A nanobody against a MobA-like NTP transferase domain

The target is a MobA-like NTP transferase domain-containing protein from Actinomycetes, possibly just one domain of it.

Target sequence: MPLPPLDLGAIILAGGTAARMGGVDKASIELHGRTLLTHTLDAVIDAGEVVVLGDWVATDRPVTFTREDPHHGGPVAGLLTGLDAFARSPRLVVVLAVDMPNVSMASLARLRAAVAERDGAVLCDLSGRRQLAMVLRADRLRAVRPAYGEEHGMPLHRLLDGLDLVDVPALGAEARDIDSWADLRDLAGPD

Starting nanobody: QVQLVESGGGLVQVGGSLRLSCVVSGSIFSRSNVGWYRQAPGKRREMVADITSEGNTKYAGSVKGRFTISRDNAKKTSYLQMNNVKPEDTGVYYCRLVDWYEYWGQGTQVTVSS

Backbone model:
Amino acid sequence: MPLPPLDLGAIILAGGTAARMGGVDKASIELHGRTLLTHTLDAVIDAGEVVVLGDWVATDRPVTFTREDPHHGGPVAGLLTGLDAFARSPRLVVVLAVDMPNVSMASLARLRAAVAERDGAVLCDLSGRRQLAMVLRADRLRAVRPAYGEEHGMPLHRLLDGLDLVDVPALGAEARDIDSWADLRDLAGPD
Amino acid sequence: QVQLVESGGGLVQVGGSLRLSCVVSGSIFSRSNVGWYRQAPGKRREMVADITSEGNTKYAGSVKGRFTISRDNAKKTSYLQMNNVKPEDTGVYYCRLVDWYEYWGQGTQVTVSS
């Protein structure tokens, strides 16, 4: 018996244990005393269910942690694994990476509004490049699902080219990502 | 803005070893899959090895047991350790990064001599 549909779900791509090989797990990096994962979870407080692709950590709200099949990796595999992990089928799904901590509830409200009658909306930086911050119609995403196994090594654009997406320009530092210790220092301010 | 630079190619004797590196500029490295591909003269480009963001590896049958792919997210670098090389390993080796888009390096030549 399926549960009633939910309006908004969230898929967070937090990375994995291999991301710590010789370095720091990006999801656990702190900005203003809070992890990047925590900042991302705050942005999706309106989501009825949240799925995190990454290692389990304690959270202030119910979150499903999962991982893609070890033999089928990459951003498409992560996205589809997240989509499959919802207990209730969402109408809209937010998809975020943890490396843009300035993406907020307000950012996502703009993306949701821009969806309108289209298949989704994607945040774009000043150069027009699409970012891993988007809102998609779940039924449309399911309709472009590749055959099992074909998602391995697939770039996101290959999957999403079949969708009618509107580009939403980033405001301020929304598209600013954490790439280096200098980026983290810049976002944290002088100490 | 994302650039991939391969290095470490060159001449290597049959049975020898060589280590290739792929240094990536850009923030997306740690969440992306990295692959190594090669192209011999007159042949199509083929997968050699790849490693997911989670660290899971795949290898072509022709290199399994001889080559090892690894990654260092702090250095934004993938390595391909080539051991016990054979003449058929000769070719241009390319690094591939997969995220929202796919990105390729310009390649590094490996030549196996007897």

The target's site is mostly loops, including R67 to G74, R129 to L132 and H152 to P155, with the helical L156, H157 and L160 alongside. Numbering runs sequentially along each chain and follows no antibody scheme. All structures and changes in binding here are computed, not measured. Each trial makes one replacement in the parent, the best design up to that point.

Trial 1. Problem: Binder N56, in CDR2, rests against target P70 and hydrogen-bonds to its backbone. How does N to D at position 56 compare with the parent? Solution: It falls far short in predicted affinity and cannot be placed reliably. A negative charge may be unwelcome near the target's acidic E68 and D69.

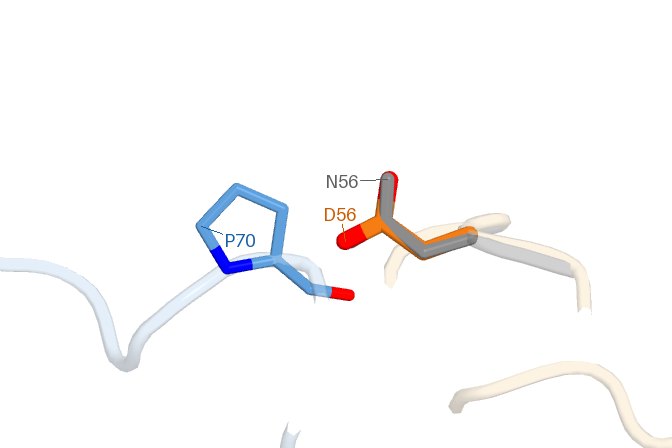
N to D at position 56 is overlaid on the parent's pose by target P70, with the old side chain gray, the new one orange and target residues blue. These views use one predicted model apiece and draw its polar contacts as dashes; the text counts only contacts that most of the models share.

Trial 2. Problem: What is the consequence of N to S at position 56, the same binder residue that touches and hydrogen-bonds to target P70? Solution: Predicted binding is essentially unaltered, and the parent stays. Serine still touches P70 but loses the hydrogen bond, which suggests that bond is dispensable.

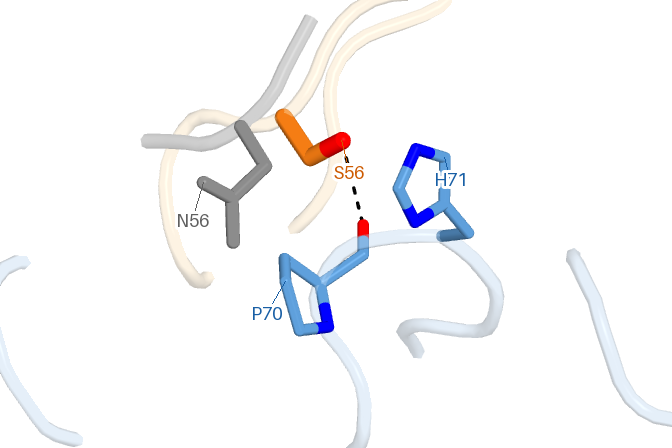
N to S at position 56 is shown with target P70 and H71.

Trial 3. Problem: Binder R31, in CDR1, forms a salt bridge with target D99 and lies against L132. Does R to M at position 31 leave binding intact? Solution: No, it severely impairs predicted binding, and the pose becomes uncertain. Methionine offers length without charge, so the lost salt bridge is a likely cause.

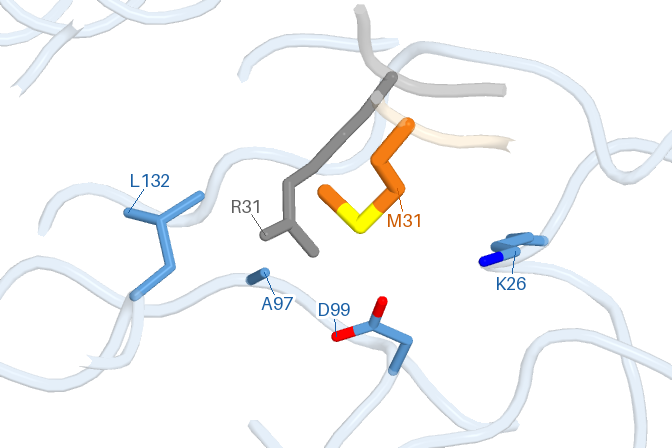
R to M at position 31 is shown with target K26, A97, D99 and L132.

Trial 4. Problem: Binder K58, in CDR2, touches target H71 and H152 and hydrogen-bonds to the H71 backbone. Is K to N at position 58 worth synthesizing for tighter binding? Solution: No, it is predicted to bind far worse, with no dependable pose. Asparagine is probably too short to make lysine's contacts.

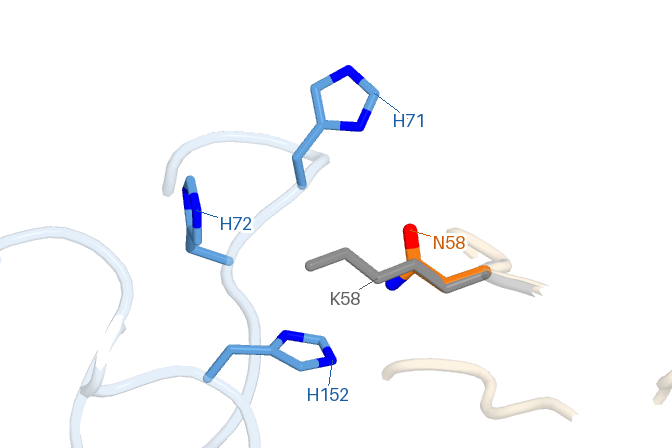
K to N at position 58 is overlaid on the parent's pose by target H71, H72 and H152.

Trial 5. Problem: Binder E102, in CDR3, leans on target P155. Is there any benefit from E to M at position 102? Solution: None; it is a large predicted liability and leaves the placement in doubt. The P155 contact does not explain this, since methionine should also suit a proline ring.

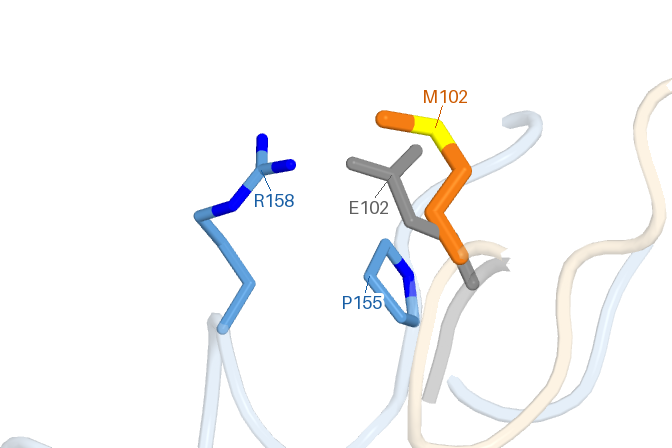
E to M at position 102 is overlaid on the parent's pose by target P155 and R158.

Trial 6. Problem: Binder Y103, in CDR3, hydrogen-bonds to target R129. In what direction, if any, does Y to N at position 103 move binding? Solution: Steeply downward in the prediction, with no trustworthy pose. Asparagine can form hydrogen bonds too, but probably lacks the reach that tyrosine's ring gives its hydroxyl.

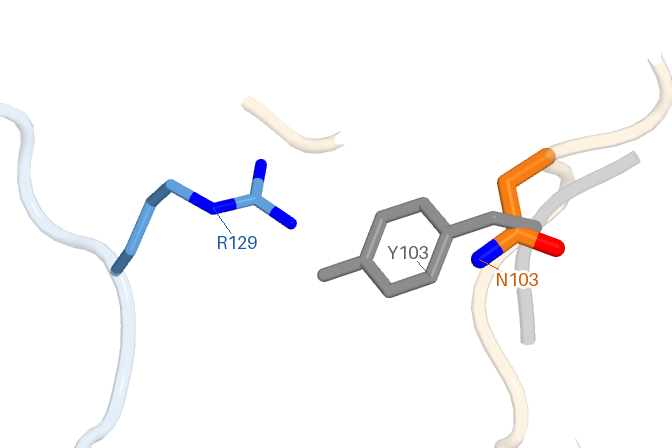
Y to N at position 103 is overlaid on the parent's pose by target R129.

Trial 7. Problem: Binder N56 contacts target P70 and bonds to its backbone. How does N to Q at position 56 compare with the parent? Solution: It falls short in predicted affinity, and its pose is unreliable. The amide remains, so the extra length may be the difficulty, consistent with the smaller serine being tolerated.

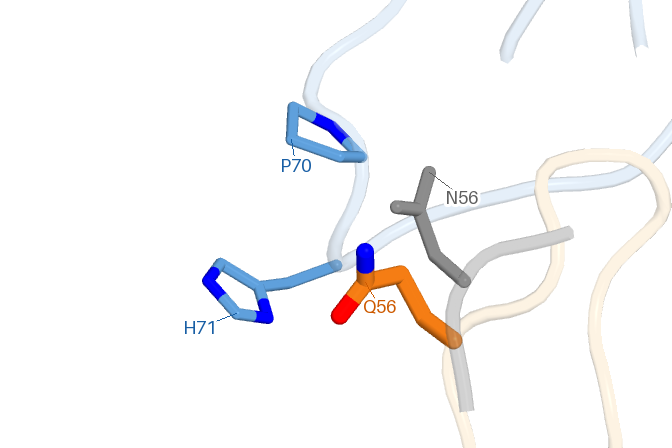
N to Q at position 56 is shown with target P70 and H71.

Trial 8. Problem: Binder W100, in CDR3, sits against target V122, R130, M134, L156 and L160, with backbone hydrogen bonds to L156 and H157. What follows from W to M at position 100? Solution: Predicted binding is greatly enhanced, and this becomes the parent. Methionine keeps the backbone bonds, leaves V122 and M134, and nestles among R130, L132, L156, H157 and L160. Binder T52 and N56 also gain hydrogen bonds to target E68. This largely hydrophobic pocket may accommodate a slimmer side chain more easily than tryptophan's double ring.

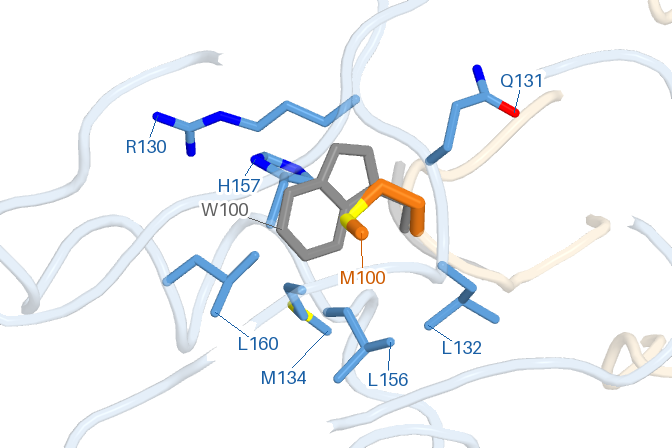
W to M at position 100 is shown with target R130, L132, M134, L156, H157 and L160.

Trial 9. Problem: Binder Y101, in CDR3, lies against target R129 and H157 and hydrogen-bonds to the R130 backbone. Does Y to R at position 101 leave binding intact? Solution: No, predicted binding is badly impaired and the pose unresolved. The replacement removes an aromatic ring and brings positive charge toward the target's arginines, either of which could be costly.

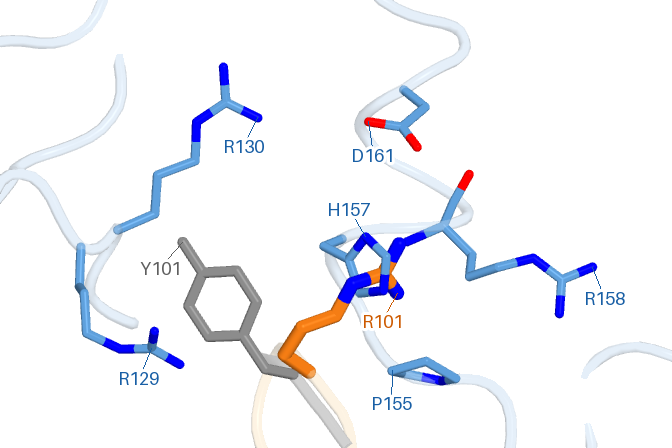
Y to R at position 101 is overlaid on the parent's pose by target R129, R130 and H157.

Trial 10. Problem: Binder E54, in CDR2, forms a salt bridge with target R67 but also touches the like-charged E68. Is E to R at position 54 worth synthesizing? Solution: Probably not; predicted binding looks unchanged, and the parent stays. Arginine only grazes E68, the salt bridge disappears, and binder T52 and N56 lose their bonds to E68. Relief from charge repulsion may offset these losses.

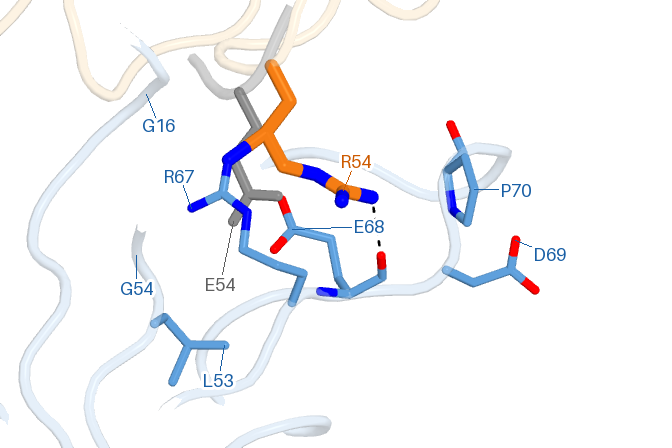
E to R at position 54 is shown with target R67, E68, D69 and P70.

Trial 11. Problem: Binder M100 touches target R130, L132, L156, H157 and L160, bonding to the L156 and H157 backbone. Is there any benefit from M to F at position 100? Solution: The prediction shows no benefit and no harm, so methionine stays. Phenylalanine keeps those contacts and adds V122, Q131 and M134. The pocket apparently accepts a single ring, but the extra contacts bring no evident gain.

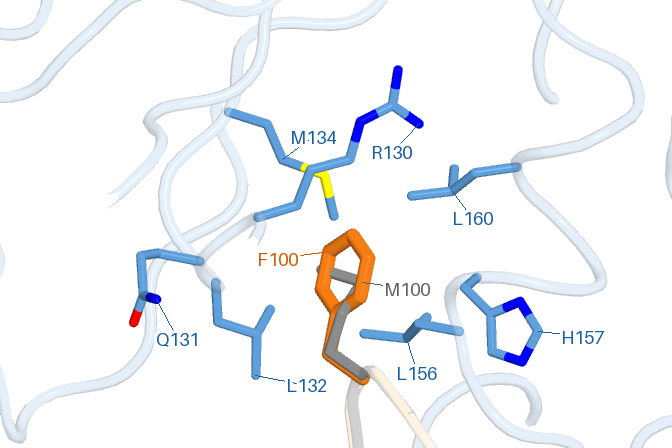
M to F at position 100 is shown with target R130, Q131, L132, M134, L156, H157 and L160.

Trial 12. Problem: The binder's own D99, in CDR3, makes a backbone-to-backbone hydrogen bond with target L156. Which way, if any, does D to P at position 99 move binding? Solution: Sharply downward in the prediction, without a credible pose. Proline lacks a backbone NH and restricts the chain's shape, so it probably disrupts this pairing.

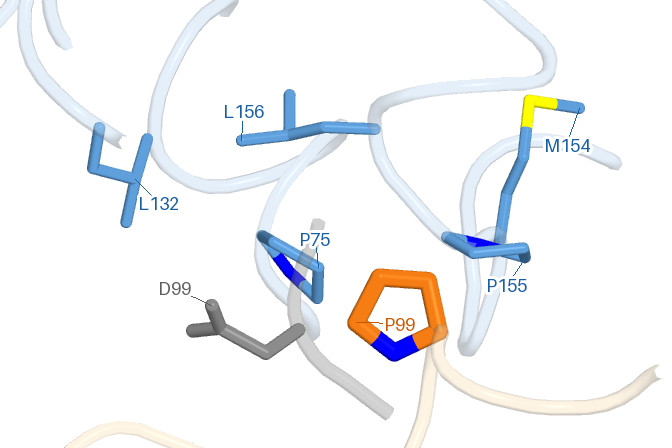
D to P at position 99 is overlaid on the parent's pose by target M154, P155 and L156.

Trial 13. Problem: Binder M100 occupies the pocket lined by target R130, L132, L156, H157 and L160. How does M to V at position 100 compare with the parent? Solution: It falls far short in predicted affinity, and its placement is doubtful. Valine is hydrophobic but short and branched near the backbone, so it probably cannot fill the space as methionine and phenylalanine do.

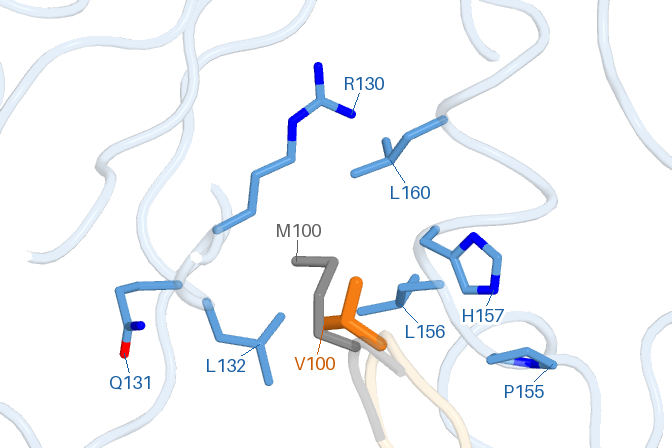
M to V at position 100 is overlaid on the parent's pose by target R130, L132, L156, H157 and L160.

Trial 14. Problem: Binder E54 pairs with target R67 while pressing against the negative E68. What is the consequence of E to D at position 54? Solution: Predicted binding is enhanced, and this becomes the parent. Aspartate keeps the salt bridge, rests against R67 and, in this model, avoids E68. Elsewhere, binder S27 gains a hydrogen bond to target D99, binder D50 switches from target H152 to H72, and binder R31 and T52 lose their L132 contact and E68 bond, respectively. The shorter side chain may fit better, though these shifts blur the cause.

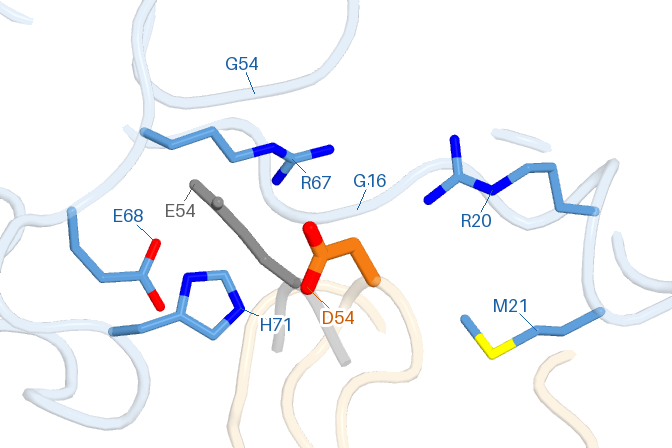
E to D at position 54 is shown with target G16, R67, E68 and H71.

Trial 15. Problem: Binder N33, in CDR1, initially bonded to the backbone of target G73 and G74, now only brushes them, E68 and H72. Does N to L at position 33 leave binding intact? Solution: Yes, and it improves predicted binding, becoming the parent. Leucine settles against target G74 and G153, where the absence of side chains plausibly leaves room for a nonpolar group. Binder R31 regains target L132 and binder D50 returns to H152, while D50 and T52 lose contact with target H72.

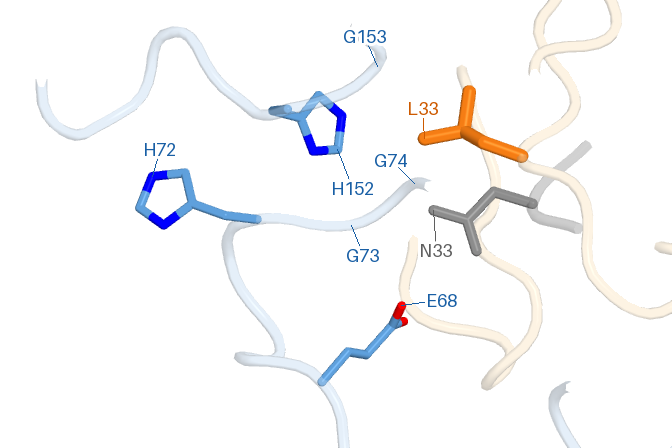
N to L at position 33 is shown with target H72, G73, G74, H152 and G153.

Trial 16. Problem: In this parent, binder D54 forms a salt bridge with target R67 and touches the like-charged E68. Is D to G at position 54 worth synthesizing? Solution: Probably not; predicted binding looks unchanged, so aspartate stays. Glycine only skims target T17 and R67, while binder M100 picks up contact with target L132. Losing attraction and repulsion together may cancel out, suggesting that smallness matters more here than the salt bridge.

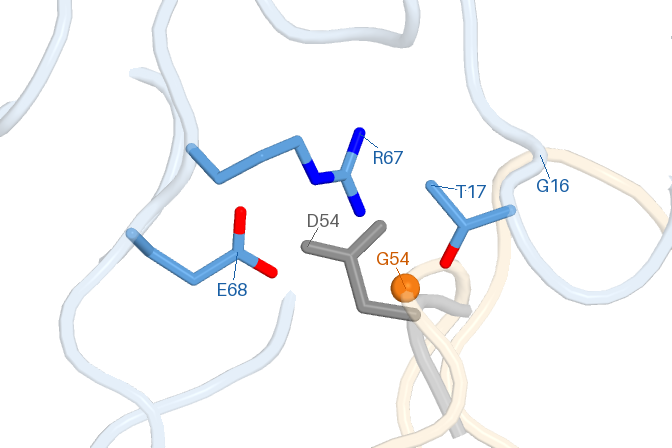
D to G at position 54 is shown with target G16, T17, R67 and E68.

The best design carries W to M at position 100, E to D at position 54 and N to L at position 33. It is predicted to bind far better than the start, and its interface is modelled with confidence.

Final nanobody: QVQLVESGGGLVQVGGSLRLSCVVSGSIFSRSLVGWYRQAPGKRREMVADITSDGNTKYAGSVKGRFTISRDNAKKTSYLQMNNVKPEDTGVYYCRLVDMYEYWGQGTQVTVSS

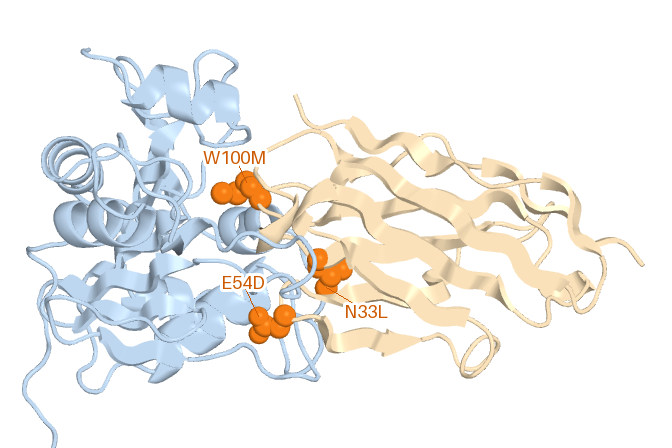
The whole final complex shows the target in pale blue, the binder in pale orange and the changed side chains as orange spheres.

What does this target want from a binder? In CDR3, the predictions favor methionine or phenylalanine at position 100, in the pocket by target L156 and L160, and a backbone at 99 and 100 that can pair with target L156 and H157. They also favor keeping binder Y101 and Y103 against target R129, and binder E102 by target P155.

In CDR1 and CDR2, they favor positive R31 facing target D99, nonpolar L33 against the target's glycines, and long K58 reaching target H71 and H152. Binder position 54 does best with a small residue, aspartate or glycine, and 56 with a small neutral one, asparagine or serine.

The predictions argue against tryptophan or valine at binder position 100, proline at 99, arginine at 101, aspartate or glutamine at 56, methionine at 31 or 102, and asparagine at 58 or 103.